# An antibody Fv against a lipoyl-binding domain

The target was a lipoyl-binding domain-containing protein from Gammaproteobacteria, possibly represented here by a single domain.

Target sequence: MINIQLQDEAWENLEAEIEALLDEWHVKVGDTVEAEQLLASVMVVKTSFDVLAPTAGTISKLLVEAQDNFTRGQALAELREA

Starting Fv: VH: QVQLVQSGAEVKKPGSSVKVSCKASGGSIKYHRISWVRQAPGQGLEWMGWIYPYHGKTNYAQKFQGRVIITADESSNTAYMELNSLKSEDTAVYYCAKEKREKYGNVVYSIFGRFDIWGQGTMVTVSS VL: DIVLTQTPLSLPVSLGDQASISCRSSQSVVDNIGLSYVHWYLQKPGQSPKLLIYKTSDRYSGVPDRFSGSGSGTDFTLKISRVEAEDLGVYFCSQVTDDPRVTFGAGTKLELK

Folding the sequences together gives this model.
């Protein structure tokens, strides 16, 4: 089981209290995905970031709804590794 | 490097419509926000709207809401802008422009409004 | 909508001069963390616009270091330390909202005296 989150590089040089917006999911629970497949688009400070699958597997949970905010380190989804 | 090549110049009558194409080469536009920007003769730049081709989501400038339709066709790697109910004031060069998508470390990102690649422009003349 | 007012509208120069172009917004363009997303483009005669500066002060790839951007809040400036012939043309500032939605200034024409 792997927790999916917005990679630390996206948060560099940002104040600790800044939140990101989960703009859109490109997958749903039960989808099989491959490594580097686009899972979600998120926004932080007028910048969109791609959240990619770290490995092949199956999406078992989506933990943040589209259009909701989240913070650094917060899990966005769970991936069951294949 | 991605390049954007637009369709040729058009002459149109008032009340008609125009559809300008913007074909990309050297990379897919699938995950790139594509904007349309026009420039009337001797005037500045005016943003019309964008499309995100992956799911076809669009956003239009208020001035053009209801008259502009921006679409994309992933299979042909082409974006389109259609402007309806043309008026003489719509005479302009129409550009497509792509937001830069780049990698830094383990992230891929796109800064809003940072247009790194522009098409060559399409002159649309509206006259009777 | 946010209006960007550029001054001057025309800037006559001699080659080698310093040049300074102002872009003033009708509302603050600073985000929640104090960053400004004003971009600058150059349009040479007969050409499409080209990106010079993004996020107020970051030079785009291949842009000479004689170009610099600065500003905050409502006031933004593009400076050219020594104008070269290839720098002549019309300069546009732009801003972007969170949507995103974009507006451009009216342009500043940099031209020879």

Numbering is sequential along each chain and follows no antibody scheme. Antibody residues are marked VH or VL, and residues without a chain label belong to the target.

The site centred on the target strand from Thr47 to Leu52 and the preceding loop residues Val45 and Lys46. In the starting model, CDR-H3 ran along this strand, pairing with it through backbone hydrogen bonds. CDR-L1 and CDR-L3 gathered around the loop, while CDR-H2 reached toward Asp23, Glu24 and His26.

All structures and outcomes here were computed from predicted interfaces, and none was measured. Each design was made from the incumbent, the best design up to that point, and compared with it.

## VH p.Gly105Ser / VL p.Thr97Ile

VH Gly105 in CDR-H3 grazed target Glu9, and VL Thr97 in CDR-L3 made similarly faint contact with Lys46. With serine and isoleucine in their places, the design underperformed the starting Fv in silico by a wide margin and was dropped.

It could not be placed reliably on the target, which such slight contacts do not explain. Glycine may have allowed a loop shape that serine disfavors, but either mutation could have been responsible.

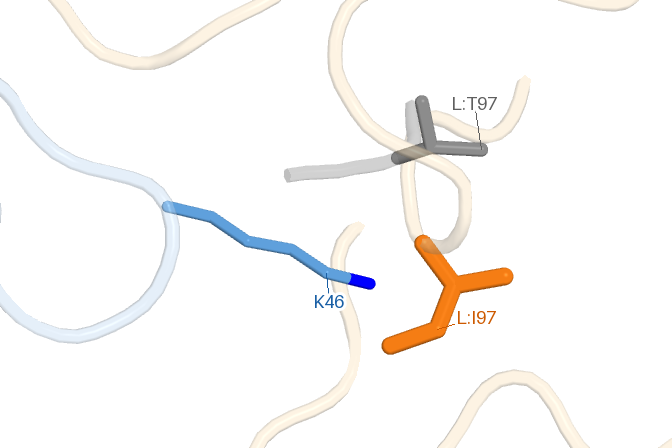
VL p.Thr97Ile is overlaid on the earlier pose beside Lys46, with the old side chain in gray, the new one in orange and the target in blue. In every panel, a dashed line is a polar contact in that particular model; some don't hold up in repeat predictions, and the text doesn't count them.

## VH p.Arg33Leu / VH p.Tyr109Ile

Leucine replaced VH Arg33 of CDR-H1, which just reached target Ser48, and isoleucine replaced VH Tyr109 of CDR-H3, which lay against Thr47 and Phe49. The pair underperformed in silico and was not kept.

VH Ile109 retained Phe49 but lost Thr47, and VH Leu33 found no lasting partner. Hydrogen bonds from VH His55 to Glu24 and from VL Tyr37 to Val45 disappeared, although CDR-H3 gained contacts with Gln7 and Leu52. Isoleucine may have covered the strand less well than an aromatic ring, though its effect was not isolated.

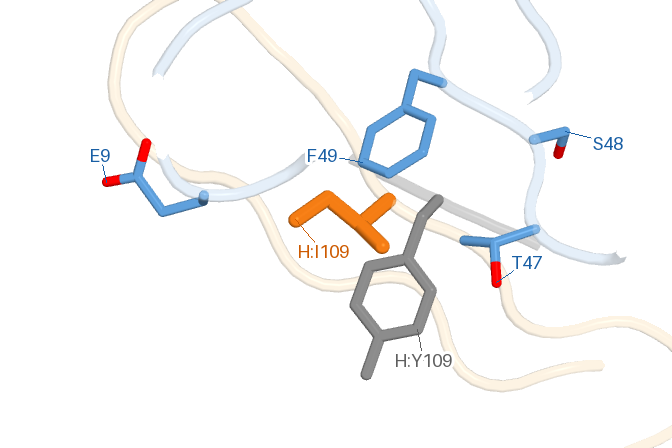
VH p.Tyr109Ile is shown with target Glu9, Thr47, Ser48 and Phe49.

## VL p.Asp98Asn

VL Asp98 in CDR-L3 rested against target Lys46. Asparagine preserved its size while removing its charge. In silico this design underperformed, leaving the incumbent in place.

The amide made only marginal contact with Lys46. VH Arg33 gained a hydrogen bond to Ser48, while VH His55 lost its bond to Glu24. Although the aspartate had formed no modelled salt bridge, its negative charge probably helped accommodate the lysine.

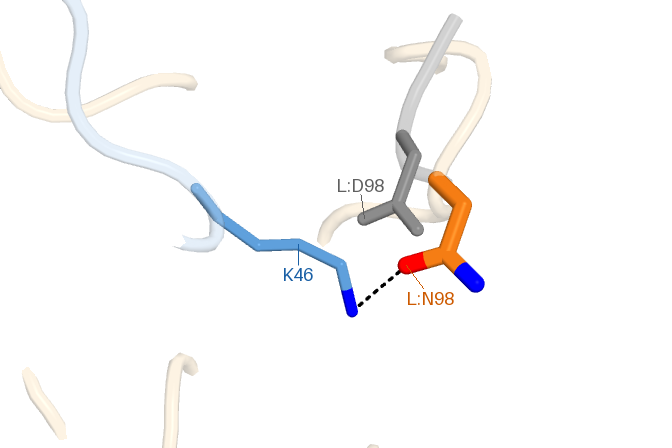
VL p.Asp98Asn is shown beside target Lys46.

## VH p.Phe112His

VH Phe112 in CDR-H3 nestled among target Met43, Lys46, Thr47 and Ser48, and its backbone bonded to that of Lys46. The histidine design underperformed severely in silico, so phenylalanine stayed.

No dependable binding arrangement emerged. Histidine could in principle make the same backbone bond, which suggests that its smaller, more polar ring was a poor match for the methionine and the hydrocarbon stem of the lysine.

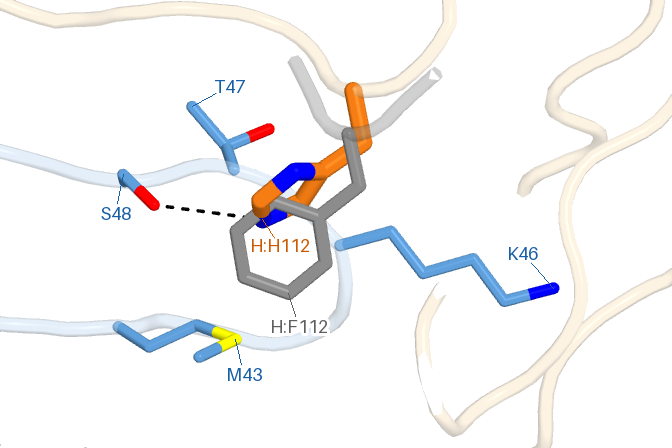
VH p.Phe112His appears among target Met43, Lys46, Thr47 and Ser48.

## VL p.Tyr37Asp

In CDR-L1, VL Tyr37 leaned on target Val45 and Lys46 and hydrogen-bonded to the Val45 backbone. With aspartate there, the design greatly underperformed the incumbent in silico and was discarded.

Its position on the target was uncertain. An acid might seem suited to the nearby lysine, but this one probably removed a broad packing surface and put a charge beside a hydrophobic valine.

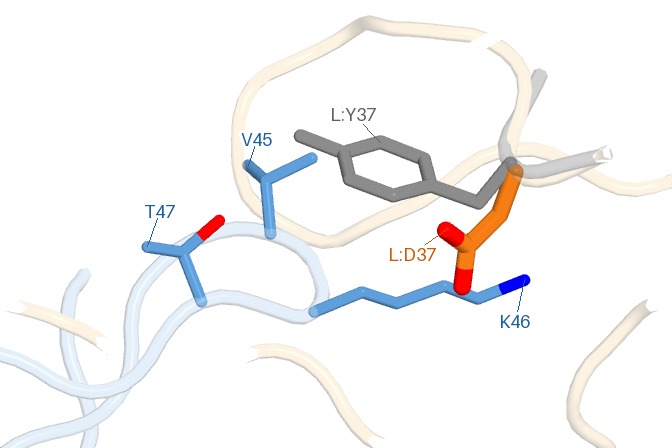
VL p.Tyr37Asp is superimposed on the earlier pose with target Val45, Lys46 and Thr47.

## VH p.Arg33Glu / VL p.Asp98Gln

This design reversed the charge of VH Arg33, at the fringe of target Ser48, and replaced VL Asp98, against Lys46, with a longer neutral amide. It underperformed heavily in silico, and neither mutation was retained.

The prediction gave no trustworthy complex. Losing the acid beside Lys46 may have contributed, as with asparagine, but that effect could not be separated from the charge reversal.

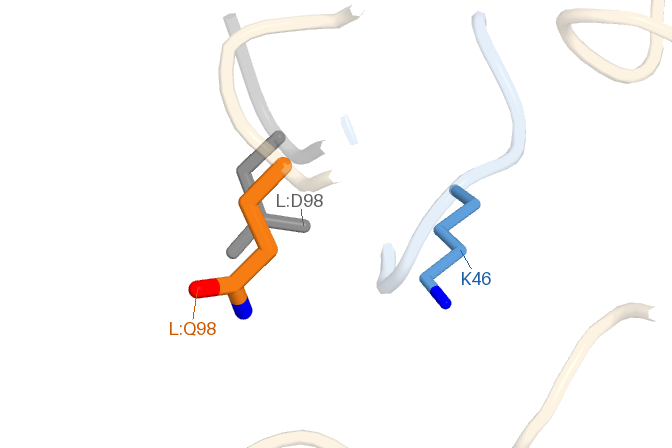
VL p.Asp98Gln is drawn next to target Lys46.

## VH p.Asn106Val

VH Asn106 in CDR-H3 used its backbone to hydrogen-bond to target Glu9. Changing it to valine gave a design that underperformed by a large margin in silico, and the incumbent stood.

The modelled Fv did not settle convincingly on the target. A backbone contact alone does not explain such sensitivity. Asparagine readily adopts turn conformations that β-branched valine resists, so the mutation may have distorted the loop.

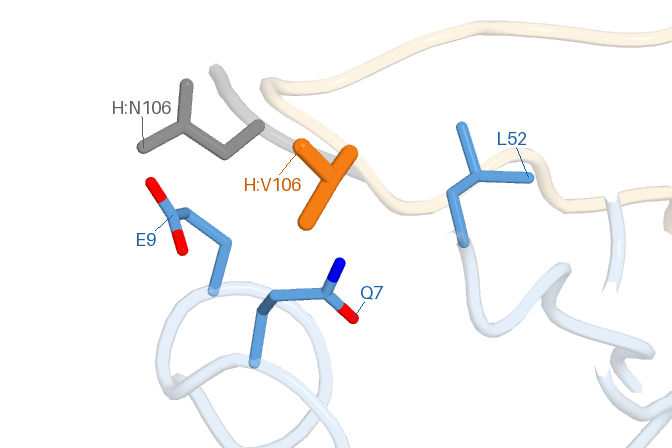
VH p.Asn106Val is laid over the earlier pose near target Gln7, Glu9 and Leu52.

## VH p.Val107Lys / VL p.Val29Asp

VH Val107 in CDR-H3 sat against target Gln7, Glu9 and Phe49, whereas VL Val29 in CDR-L1 only brushed Lys46. They became lysine and aspartate, respectively. In silico the result underperformed drastically and was set aside.

No new contacts could be assigned with confidence. Lysine may have fitted poorly beside Phe49, or aspartate may have unsettled CDR-L1.

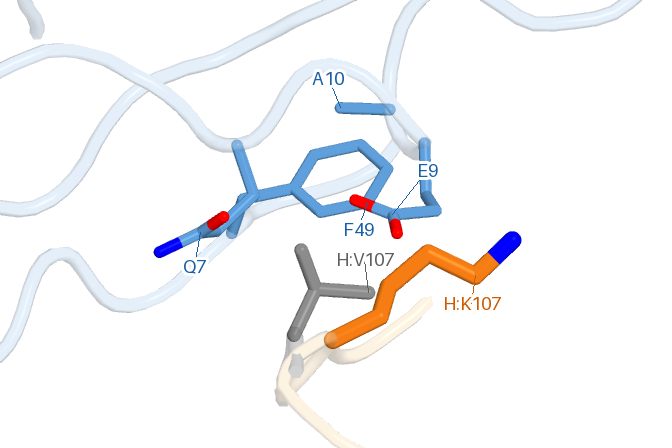
VH p.Val107Lys is shown with target Gln7, Glu9, Ala10 and Phe49.

## VH p.Val107Thr / VL p.Ile33Tyr

VH Val107, against target Gln7, Glu9 and Phe49, this time became threonine. Tyrosine replaced VL Ile33 of CDR-L1, which touched Leu14, Glu15, Ile18 and Val45. The design outperformed the starting Fv in silico and became the incumbent.

VH Thr107 stayed against Phe49 and hydrogen-bonded to Gln7 through both side chain and backbone. VL Tyr33 covered Glu15, Ile18 and Val45, and VH Lys57 gained a salt bridge to Glu24. Threonine plausibly suited this partly polar surface by adding a hydroxyl to a valine-like shape, although the gain belonged to the pair.

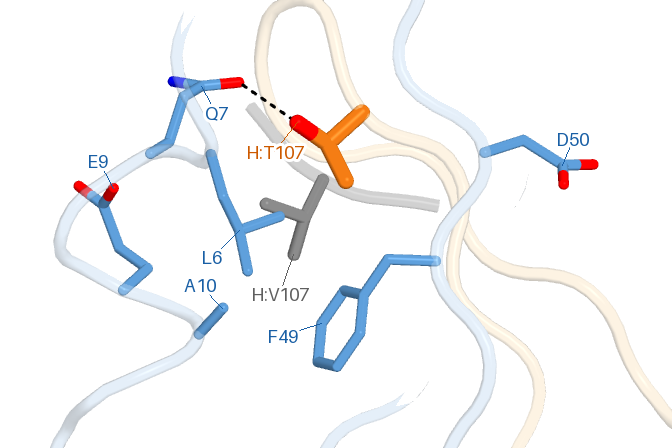
VH p.Val107Thr is shown amid target Leu6, Gln7, Glu9, Ala10, Phe49 and Asp50.

## VH p.Tyr104Arg / VL p.Asp98Ser

In the new incumbent, VH Tyr104 of CDR-H3 lay against target Glu9 and hydrogen-bonded to it, while VL Asp98 still met Lys46. The design with arginine and serine at these respective positions strongly underperformed in silico and was not carried forward.

It had no reliable placement on the target. Any attraction between arginine and Glu9 was apparently outweighed, perhaps by loss of the ring, of the acid beside Lys46, or both.

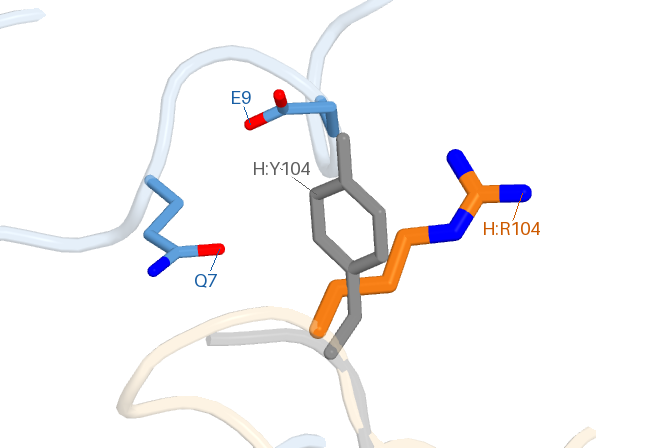
VH p.Tyr104Arg appears beside target Gln7 and Glu9.

## VH p.Tyr52Lys

VH Tyr52 in CDR-H2 skimmed target Leu38, Ser41 and Asp50. With lysine there, the design outperformed the incumbent in silico and replaced it.

VH Lys52 only grazed Ser41. VH His55 lost a hydrogen bond to His26 and VH Lys57 lost its salt bridge to Glu24, so the contacts did not explain the gain. A positive charge may have complemented the acidic surface around Asp23, Glu24 and Asp50.

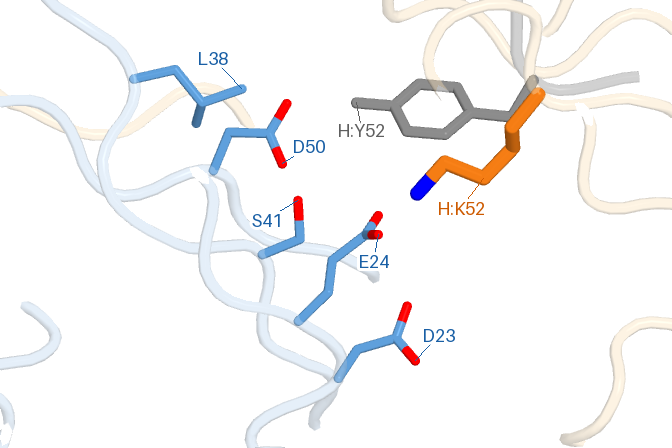
VH p.Tyr52Lys is drawn with target Asp23, Glu24, Leu38, Ser41 and Asp50.

## VL p.Tyr33Ile

VL Tyr33, now resting on target Glu15 and Ile18, was returned to its original isoleucine. The reversion underperformed by a wide margin in silico, and tyrosine was kept.

VL Ile33 touched Ile18 and Val45 but not Glu15. New contacts elsewhere, including a salt bridge from VH Lys52 to Asp23 and a hydrogen bond from VL Tyr37 to Thr47, did not compensate. This single mutation showed that the tyrosine mattered in this background, possibly because its ring covered more of the target surface.

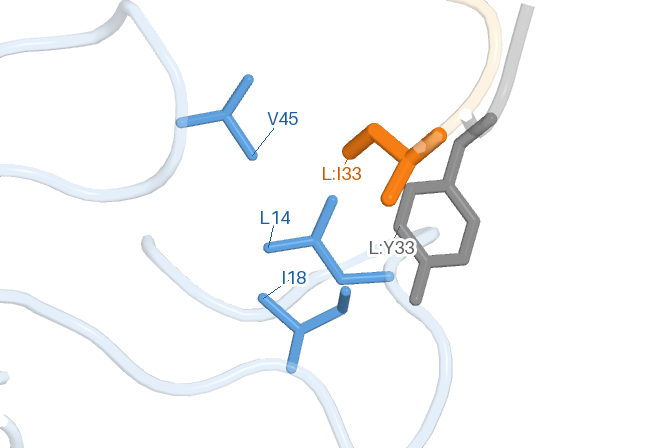
VL p.Tyr33Ile is shown near target Leu14, Ile18 and Val45, with the previous binder overlaid on the new pose.

## VH p.Tyr54Asp / VH p.Tyr104Phe

Aspartate replaced VH Tyr54 of CDR-H2, which leaned on target His26. Phenylalanine replaced VH Tyr104, which touched Glu9 and bonded to Gln7 through its backbone. In silico the design outperformed the incumbent, and both mutations were carried forward.

VH Phe104 spread across Gln7, Glu9, Ala10 and Phe49, and VH Asn106 gained contact with Leu52. VH Asp54 scarcely reached His26, while VH His55 no longer rested on Glu24, nor VL Tyr33 on Glu15. Removing the hydroxyl may have let the ring at VH position 104 settle more closely, though neither mutation was tested alone.

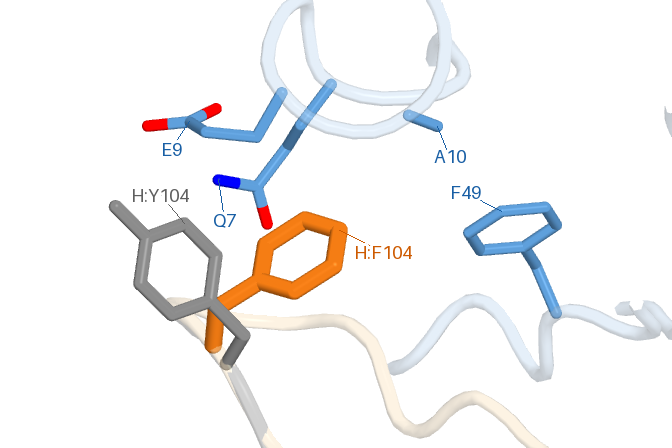
VH p.Tyr104Phe is shown with target Gln7, Glu9, Ala10 and Phe49.

## VH p.Thr107Glu / VL p.Tyr37Phe

VH Thr107, which bonded to target Gln7 and touched Phe49, became glutamate. VL Tyr37, against Val45 and Lys46 and bonded to the Val45 backbone, became phenylalanine. The design roughly matched the incumbent in silico and did not displace it.

VH Glu107 bonded to the side chain and backbone of Gln7 and touched Val51 instead of Phe49. VH Phe104 gained a backbone bond to Gln7 but lost much of its packing. VL Phe37 stayed against Val45 and Lys46 without the hydrogen bond. Given the earlier aspartate result, the ring there seemed more important than the hydroxyl, although opposing effects of the two mutations could have cancelled.

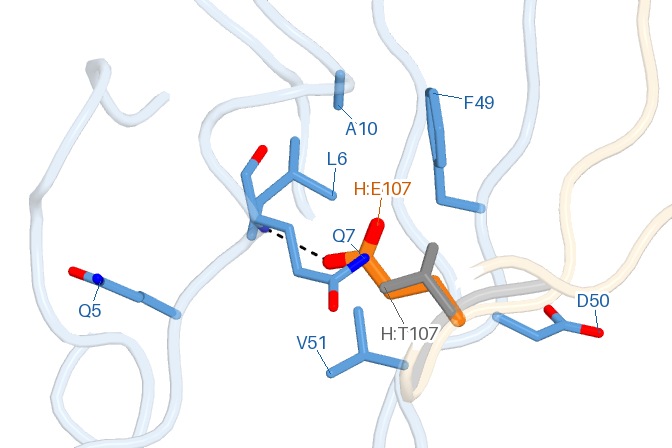
VH p.Thr107Glu appears with target Gln5, Leu6, Gln7, Ala10, Phe49, Asp50 and Val51.

## VH p.Ser110His / VH p.Phe112Ile

VH Ser110 in CDR-H3 paired backbone to backbone with target Ser48. VH Phe112 did likewise with Lys46 while also lying against Met43, Thr47 and Ser48. With histidine and isoleucine in their places, the design underperformed severely in silico and was dropped.

VH His110 touched Phe49, but VH Ile112 made no persistent contact, and the backbone pairing at both positions vanished. VL Tyr37 also lost its bond to Val45, and added CDR-H2 contacts did not make up the difference. Loss of the phenyl ring was a likely cause, consistent with VH p.Phe112His, though extra bulk at VH position 110 may have contributed.

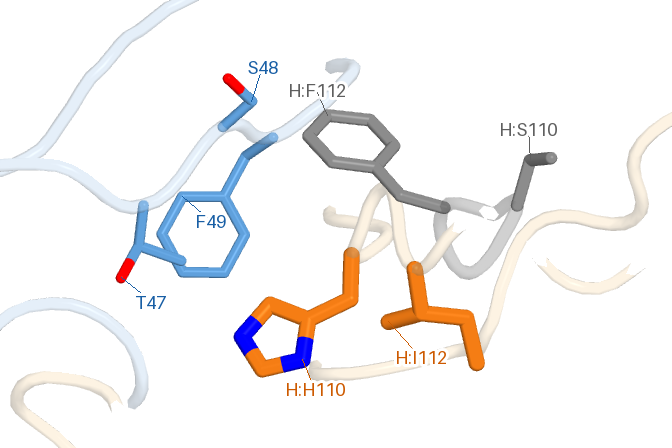
VH p.Ser110His / VH p.Phe112Ile is shown along target Thr47, Ser48 and Phe49, with the previous binder overlaid on the new pose.

## The resulting Fv

The best design overall carried VH p.Tyr52Lys / VH p.Tyr54Asp / VH p.Tyr104Phe / VH p.Val107Thr / VL p.Ile33Tyr. It far outperformed the starting Fv in silico, and its interface was predicted with confidence.

Final Fv: VH: QVQLVQSGAEVKKPGSSVKVSCKASGGSIKYHRISWVRQAPGQGLEWMGWIKPDHGKTNYAQKFQGRVIITADESSNTAYMELNSLKSEDTAVYYCAKEKREKFGNTVYSIFGRFDIWGQGTMVTVSS VL: DIVLTQTPLSLPVSLGDQASISCRSSQSVVDNYGLSYVHWYLQKPGQSPKLLIYKTSDRYSGVPDRFSGSGSGTDFTLKISRVEAEDLGVYFCSQVTDDPRVTFGAGTKLELK

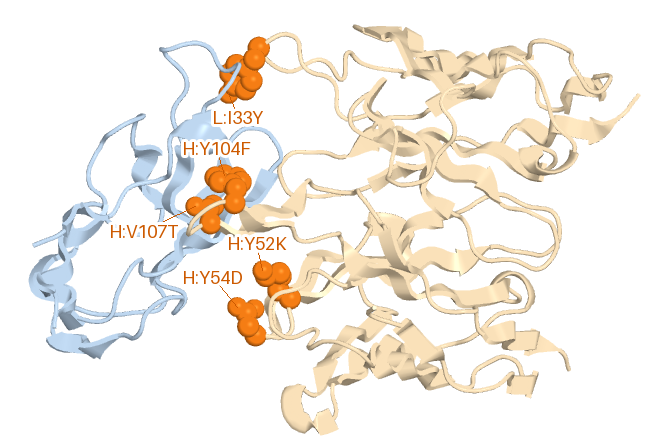
The whole final complex is shown with the target in pale blue, the Fv in pale orange and the mutated side chains as orange spheres.

## What the target asked of a binder

The predictions favored a CDR-H3 that followed the target strand, with the backbones of VH Asn106, VH Val108, VH Ser110 and VH Phe112 bonded to Leu52, Asp50, Ser48 and Lys46. Aromatic rings covered the adjoining surface: VH Phe112 by Met43, VH Tyr109 over Thr47 and Phe49, and VH Phe104 by Ala10 and Phe49. A side chain able to hydrogen-bond to Gln7 appeared to suit VH position 107. Positive charges met the target's acids, with VH Arg101 bridging to Asp50 and VH Lys103 to Glu36, and lysine was preferred to tyrosine at VH position 52.

Around target Ile18, Val45 and Lys46, the models favored tyrosine at VL position 33, an aromatic ring at VL position 37 and aspartate at VL position 98. They argued against giving up those rings or that charge, replacing VH Phe112, or putting valine at VH position 106. Direct CDR-H2 contacts appeared more expendable, since predicted binding improved even as they receded.